User: The target is the ribonuclease P protein component from Psychroflexus.

Target sequence: MAKQTIYKTERLKSRKAIDRLFSQRQFNKAFPLKLQYEITTNTHHQFAVVVPKRLHKHAVDRNKIKRQIREAFRLQKHELQQKVHFNMMFIYTSPQQLQFEQIFKAVKRHISFLNQLKS

Starting minibinder: NKEALIEIIRKLLKFLKKLPKKEVIRMAMKIAENGSIEDLEIYFLAYGQMVADDDVSEEEKEEFEDDVDEFVELLEGMSKEEILEAFKEVENE

Modelled complex:
Amino acid sequence: MAKQTIYKTERLKSRKAIDRLFSQRQFNKAFPLKLQYEITTNTHHQFAVVVPKRLHKHAVDRNKIKRQIREAFRLQKHELQQKVHFNMMFIYTSPQQLQFEQIFKAVKRHISFLNQLKS
Amino acid sequence: NKEALIEIIRKLLKFLKKLPKKEVIRMAMKIAENGSIEDLEIYFLAYGQMVADDDVSEEEKEEFEDDVDEFVELLEGMSKEEILEAFKEVENE
Repeated sequence: MAKQTIYKTERLKSRKAIDRLFSQRQFNKAFPLKLQYEITTNTHHQFAVVVPKRLHKHAVDRNKIKRQIREAFRLQKHELQQKVHFNMMFIYTSPQQLQFEQIFKAVKRHISFLNQLKS
Repeated sequence: NKEALIEIIRKLLKFLKKLPKKEVIRMAMKIAENGSIEDLEIYFLAYGQMVADDDVSEEEKEEFEDDVDEFVELLEGMSKEEILEAFKEVENE
């Protein structure tokens, strides 16, 4: 029985983790999402979602896109491996509001990528 | 305009209040040297979201995101050296 709830412990909230994501520069691209990631010694996965204001000026639109990315991940996170755990930052890279199906497919491609990584 | 960039950097760091200012500046300078203007935008937005999850009003979040947008616009007209000098000046305060 897959657990699809997003728990508070799954939110990326550490300054040092954010700094490592930017210093390590490990990423994957699957339009319309860029994923920055790191392999960790944590006991669970953590993630964040960022939608740049430069691309989407209205807060309502950015919040909708963030919700779509979180929902796409929520529905598929049970497929993510548990042998290693990741810190992840999903970044929206399109100036257009794309359909949920496109976001869902991008998240699927990122999860497939992460599952191929071994410690 | 370097002076405008210095002022907007000060505003961003004020919002990020409890973070160690010098460490944030040094990481931002590394990103400026090795990355893109988009990387700096994302970096500050990620920090803002980390802080905003605690006790920040929607209006304060929007103000911070406006400050990040102004920051990015200023960067687009500046050389890497000018950007690094602005960060260094704030670091030395």

Advisor: Every structure and outcome here is predicted by a model, not measured in an experiment.

User: Binder Leu45 rests against target Val50. Is the leucine 45 to aspartate mutant predicted to bind more strongly?

Advisor: No, it is predicted to bind far more weakly. Asp45 keeps that contact and pairs with target Lys53, but binder Glu41 and Asp66 lose their salt bridges. A charge beside hydrophobic Val50 is probably costly.

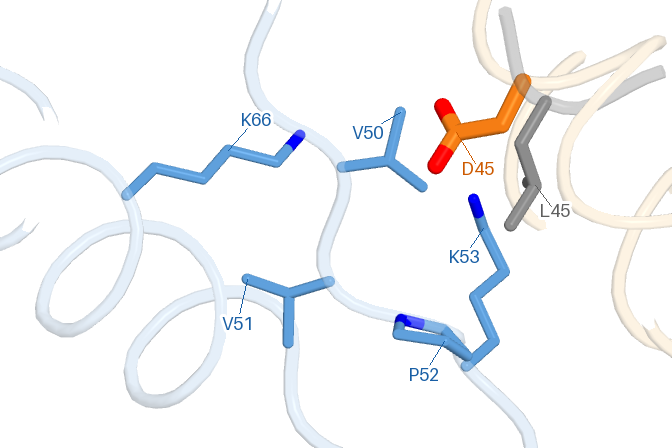
Leucine 45 to aspartate near target Val50 and Lys53, with the old side chain gray, the new orange and target residues blue. Only one of the repeated predictions is pictured each time, with dashes for its possible hydrogen bonds; the description keeps to bonds found in a majority of the models.

User: Binder Glu38 grazes target Arg54. Is glutamate 38 to aspartate deleterious?

Advisor: No, it is predicted to be neutral, so the starting design remains the incumbent. Asp38 forms a salt bridge with Arg54, which apparently adds little.

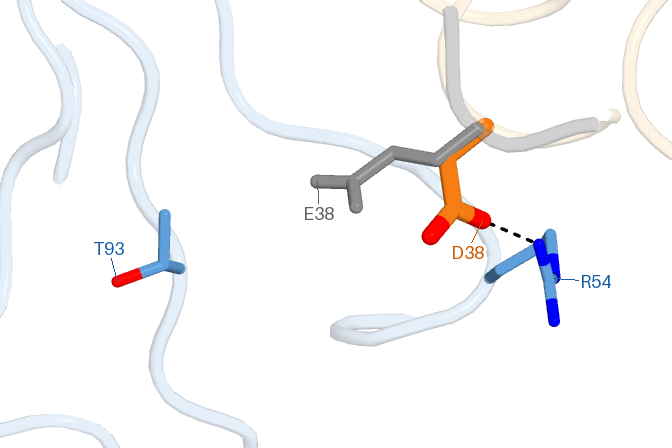
Glutamate 38 to aspartate, with target Arg54 and Thr93.

User: Back at the contact with target Val50, where does leucine 45 to valine land relative to the incumbent?

Advisor: Above it in the predictions, so it takes over. Val45 still meets Val50, while binder Asp53 replaces Asp54 as the partner of target Lys13. The shorter hydrophobic side chain may fit this design better, though the contacts hardly explain the gain.

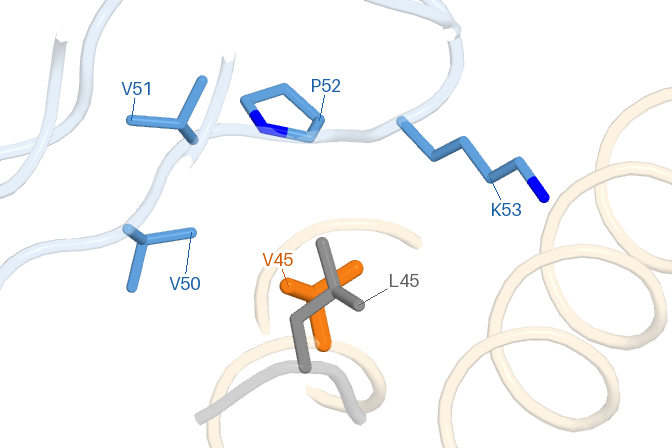
Leucine 45 to valine, with target Val50 and Pro52.

User: Binder Ile42 nestles among target Phe22, Val50, Pro52 and Ile91. Tell me plainly whether isoleucine 42 to threonine helps or harms.

Advisor: It harms predicted binding. Thr42 reaches only Phe22 and Ile91, and is probably too small and polar for this hydrophobic patch.

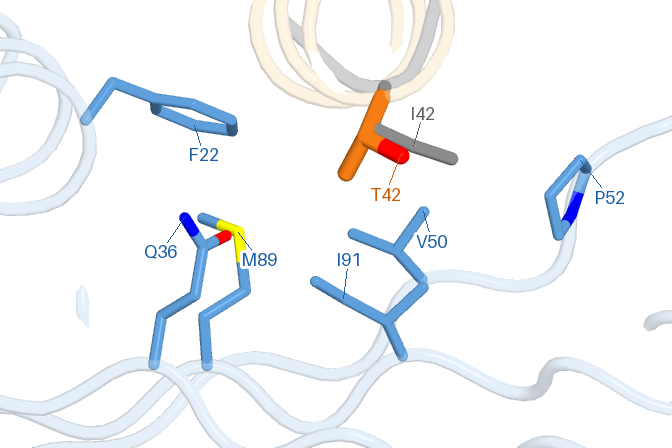
Isoleucine 42 to threonine, with target Phe22, Val50, Pro52 and Ile91.

User: Binder Glu62 forms salt bridges with target Lys53 and Arg62. Would glutamate 62 to alanine make the binder better?

Advisor: Probably not; the prediction is worse. Ala62 has no lasting target contact, and binder Asp66 also loses its bridge to Lys53. This basic patch seems to need an acidic partner.

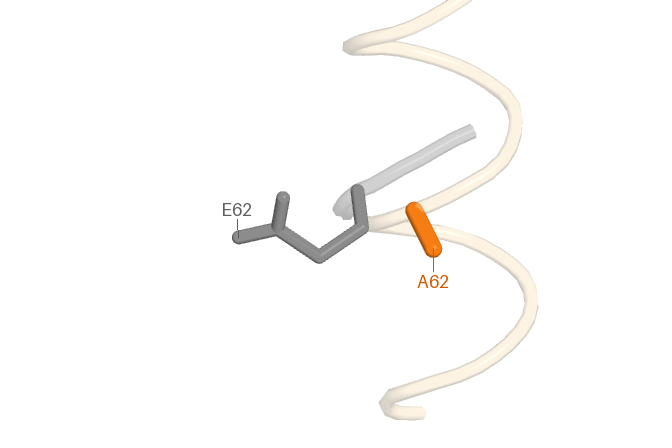
Glutamate 62 to alanine, with the old binder overlaid on the new pose and no target residue near enough to draw.

User: Binder Asp39 brushes target Phe22 and Lys34, and binder Gln49 brushes target Val49, Val50 and Lys66. Is aspartate 39 to asparagine plus glutamine 49 to asparagine predicted to strengthen binding?

Advisor: No, predicted binding is far weaker. Asn39 settles against Phe22, Asn49 only skims the target, and binder Glu62 loses its bridge to target Lys53. Lost charge or shorter reach could be responsible; neither mutation is isolated.

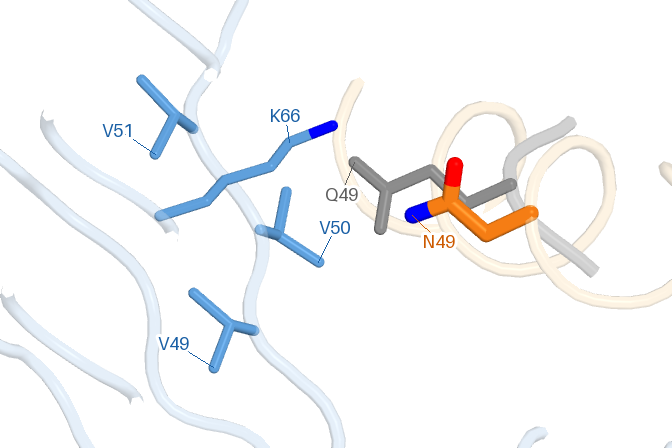
Glutamine 49 to asparagine, with target Val49, Val50 and Lys66.

User: Binder Met50 lies against target Lys13, Arg15 and Ile18. Is methionine 50 to phenylalanine deleterious together with glutamate 62 to alanine, which removes the partner of target Lys53 and Arg62?

Advisor: Yes, severely so in the model. Phe50 trades methionine's contacts for target Ala48, and Ala62 holds nothing. Alanine alone costs less, suggesting that the rigid ring fits poorly where flexible methionine sits.

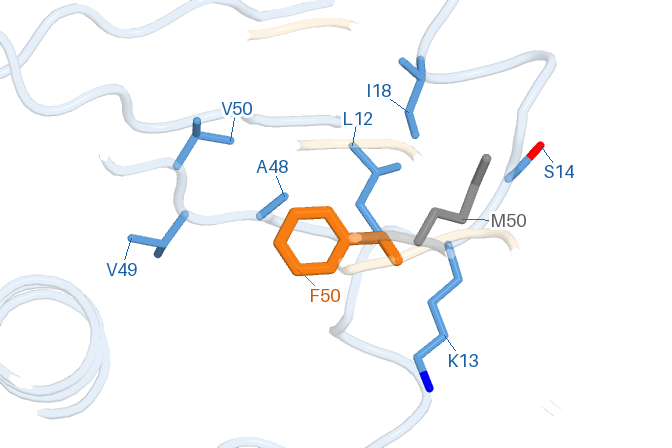
Methionine 50 to phenylalanine, with target Lys13, Ile18 and Ala48.

User: Binder Glu65 leans on target Lys53, while binder Asp69 just reaches target Lys53 and Arg54. Where does glutamate 65 to leucine plus aspartate 69 to asparagine land?

Advisor: Above the incumbent in the predictions, and both mutations carry forward. Leu65 lies along Lys53, Asn69 contacts Arg54 and hydrogen-bonds to its backbone, and binder Gln49 gains a hydrogen bond to target Lys66. Leucine may suit lysine's hydrocarbon stem, and asparagine can donate hydrogen bonds, but the credit cannot be divided.

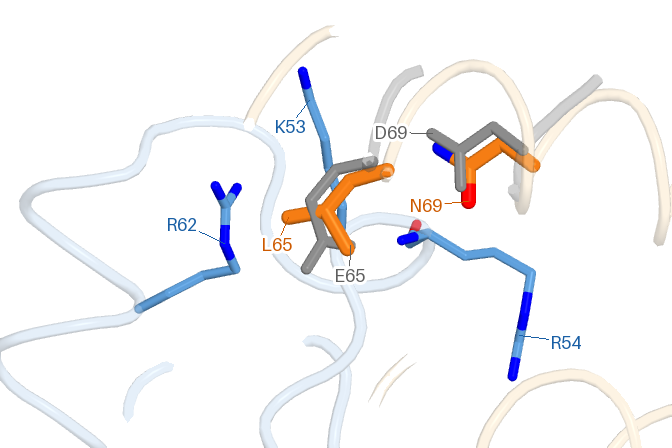
Glutamate 65 to leucine and aspartate 69 to asparagine, with target Lys53, Arg54 and Arg62.

User: Binder Glu41 pairs with target Arg54, and binder Glu62 with target Lys53 and Arg62. Does glutamate 41 to tyrosine plus glutamate 62 to aspartate help or harm?

Advisor: It harms modelled binding. Tyr41 meets target Pro52 and Arg54 and hydrogen-bonds to that loop's backbone, and Asp62 keeps the bridges. Binder Asn69 loses its hold on Arg54, however, so the new contacts may displace better ones.

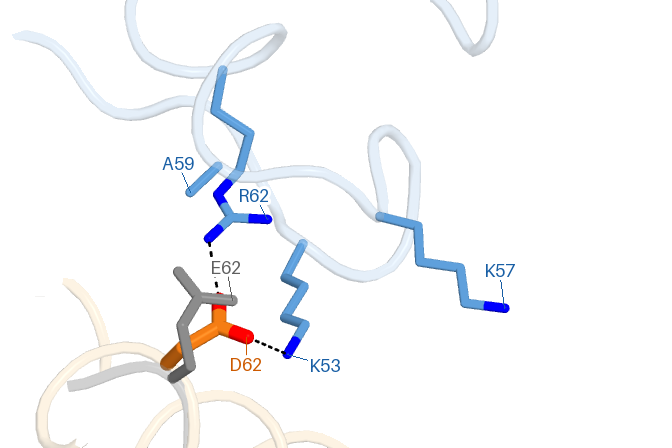
Glutamate 62 to aspartate, with target Lys53 and Arg62.

User: Binder Val45 touches target Val50. Would reverting valine 45 to leucine improve things?

Advisor: Probably not; the prediction looks unchanged, and valine stays. Leu45 keeps Val50 and adds target Pro52, which binder Ile42 loses. Valine's earlier advantage seems to depend on the surrounding sequence.

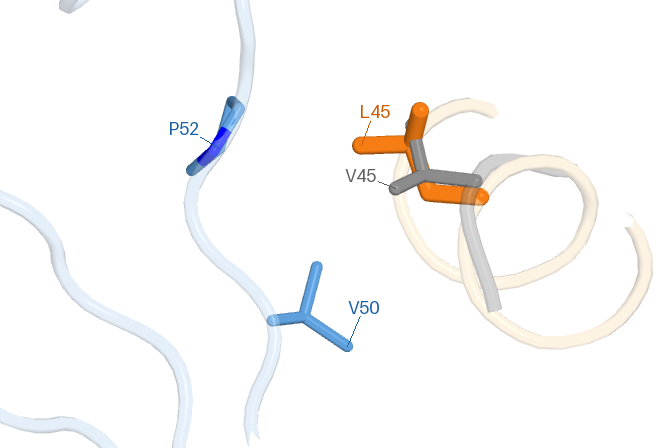
Valine 45 to leucine, with target Val50 and Pro52.

User: Leu19, in a binder loop, grazes target Arg15. Is leucine 19 to valine predicted to tighten binding?

Advisor: No, predicted binding is comparable. Val19 makes fuller contact with Arg15, apparently to little effect.

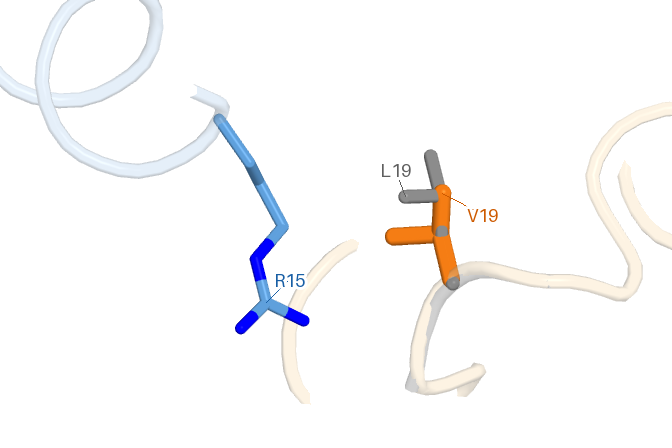
Leucine 19 to valine, with target Arg15.

User: Binder Glu41 lies against and pairs with target Arg54; binder Gln49 hydrogen-bonds to the target's Val49 backbone and Lys66. Is glutamate 41 to aspartate plus glutamine 49 to histidine deleterious?

Advisor: Yes, it is predicted to be. Asp41 keeps the salt bridge without the packing, and His49 makes no stable contact. Either loss could explain the decline.

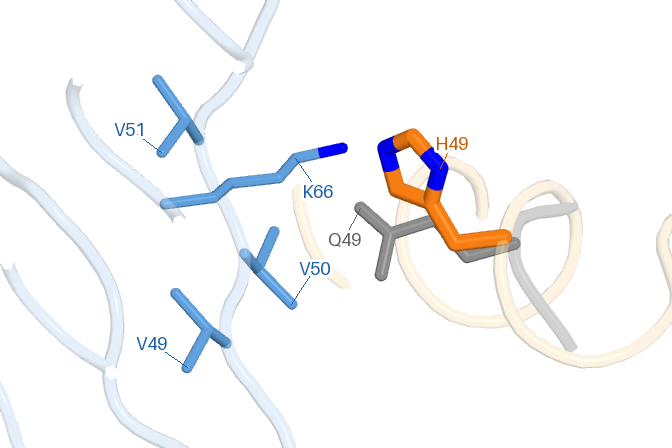
Glutamine 49 to histidine, with target Val49 and Lys66.

User: Binder Asn34 hydrogen-bonds through its backbone to target Arg25, and binder Ile42 covers the patch around target Phe22. Where does asparagine 34 to valine plus isoleucine 42 to valine land?

Advisor: On par in the model, so the incumbent stays. The backbone bond survives, and Val42 gives up only target Pro52. Unlike threonine, it keeps target Val50, suggesting that hydrophobicity matters more here than exact size.

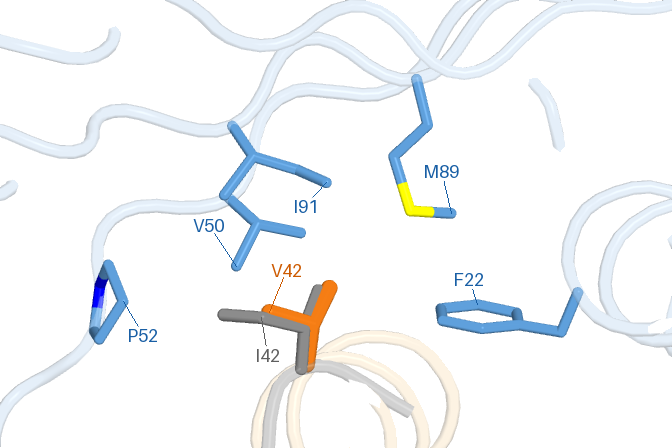
Isoleucine 42 to valine, with target Phe22, Val50, Pro52 and Ile91.

User: Pro20, in a binder loop, rests on target Arg15. Does proline 20 to lysine help or harm?

Advisor: Neither, really, by the prediction. Lys20 has no persistent target contact, so proline's seems dispensable.

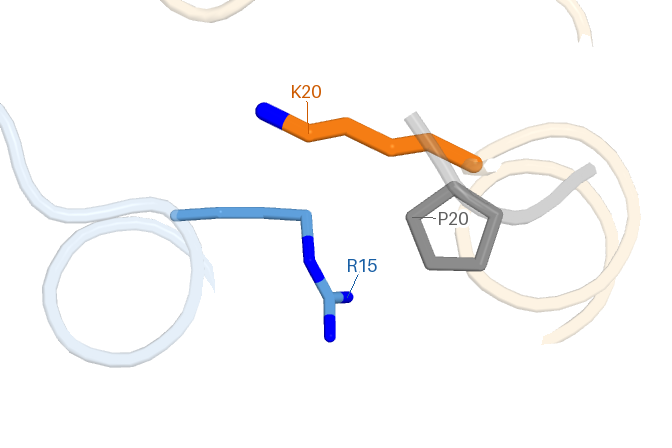
Proline 20 to lysine, with target Arg15.

User: Binder Ile31 touches target Phe22, and binder Glu41 pairs with target Arg54. Would isoleucine 31 to phenylalanine plus glutamate 41 to aspartate be better?

Advisor: Probably not; the prediction is far worse. Both keep their partners, but Asp41 no longer packs against Arg54, and binder Asp39 loses its bridge to target Lys34. The ring may crowd Phe22, or the shorter acid may be at fault, since both mutants carrying it decline.

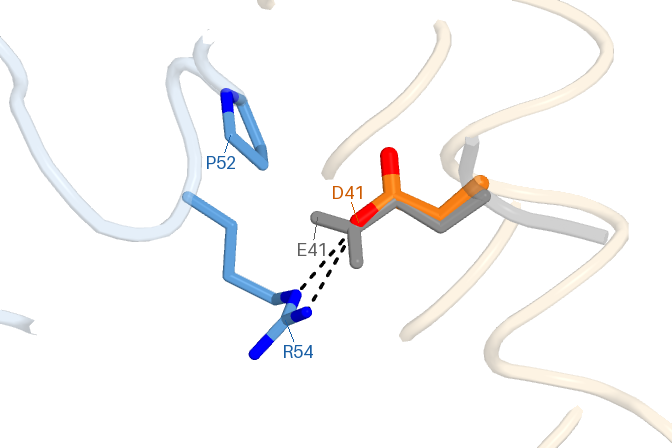
Glutamate 41 to aspartate, with target Pro52 and Arg54.

User: Returning to the loop contact with target Arg15, is the proline 20 to methionine mutant predicted to bind more strongly?

Advisor: No, computed binding is similar. Met20 keeps that contact, while binder Tyr47 loses target Ile18 and its hydrogen bond to target Asp19. Position 20 seems tolerant.

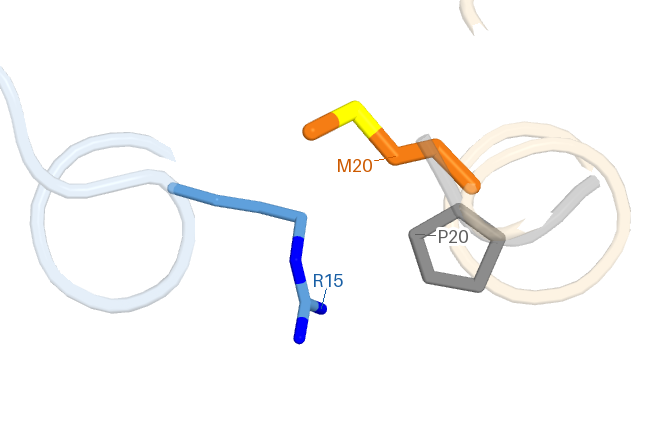
Proline 20 to methionine, with target Arg15.

User: Binder Lys30 scarcely reaches target Ser23. Is lysine 30 to alanine deleterious?

Advisor: No, it is neutral in the model. Ala30 gives up a contact that is probably too faint to matter.

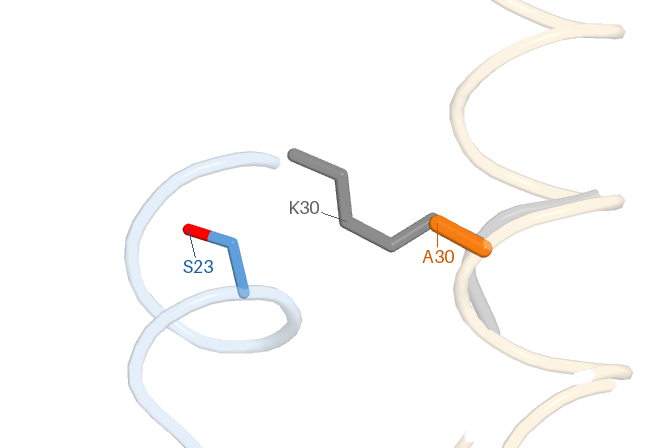
Lysine 30 to alanine, with target Ser23.

User: Binder Tyr47 lies against target Arg15 and Ile18 and hydrogen-bonds to target Asp19. Where does tyrosine 47 to arginine land?

Advisor: It is predicted to be on par, so tyrosine stays. Arg47 keeps the packing, pairs with Asp19 and hydrogen-bonds to the Arg15 backbone. Those gains may be offset as binder Glu23 nears the like-charged Asp19 and binder Tyr43 and Met50 lose some packing.

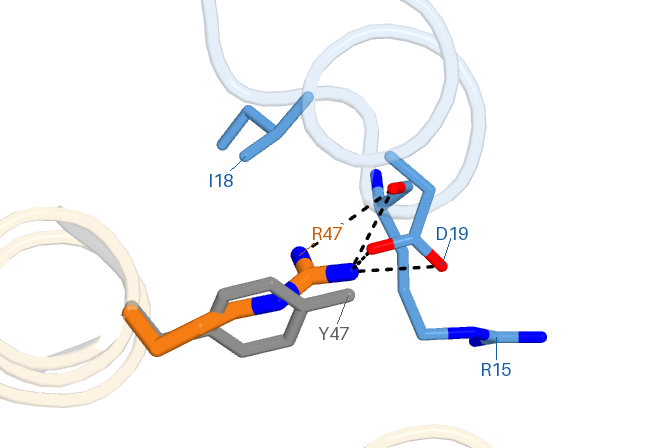
Tyrosine 47 to arginine, with target Arg15, Ile18 and Asp19.

User: Given those same tyrosine contacts, does tyrosine 47 to leucine help or harm?

Advisor: It helps predicted binding, and this mutant becomes the incumbent. Leu47 keeps target Arg15 and Ile18 without the hydrogen bond. Binder Leu19 and Glu23 settle against Arg15, though Glu23 loses its salt bridge, and binder Tyr43 rests on target Asp19. A compact hydrophobic side chain may let its neighbors close in.

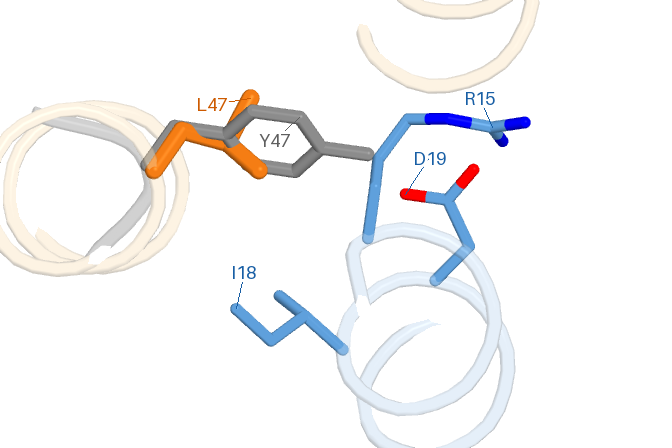
Tyrosine 47 to leucine, with target Arg15, Ile18 and Asp19.

User: Which design is best overall?

Advisor: The one combining leucine 45 to valine, tyrosine 47 to leucine, glutamate 65 to leucine and aspartate 69 to asparagine. It is predicted to be far better than the start, with a confidently modelled interface.

Final sequence: NKEALIEIIRKLLKFLKKLPKKEVIRMAMKIAENGSIEDLEIYFVALGQMVADDDVSEEEKEEFLDDVNEFVELLEGMSKEEILEAFKEVENE

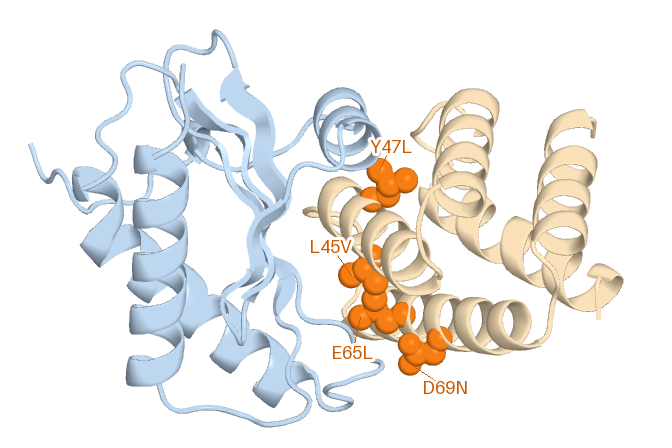
The final complex, with the target pale blue, the binder pale orange and the mutated side chains as orange spheres.

User: What does this target want from a binder?

Advisor: The predictions favor a hydrophobic center on the binder's third helix: Ile42 and Val45 against target Val50, with Leu47 and flexible Met50 against target Arg15 and Ile18. Binder Met27, Ile31, Ile42 and Tyr43 surround target Phe22.

Around that center, they favor an acid at binder position 62 for target Lys53 and Arg62, and binder Leu65 and Asn69 together along the target's Lys53 and Arg54 loop. Binder Glu41 and Gln49 look worth keeping for their reach, though that evidence comes only from double mutants.

They disfavor aspartate at binder position 45, threonine at 42, alanine at 62, and phenylalanine at 50 and possibly 31. Changes at binder positions 19, 20 and 30 matter little, and an added salt bridge does not by itself improve predicted binding.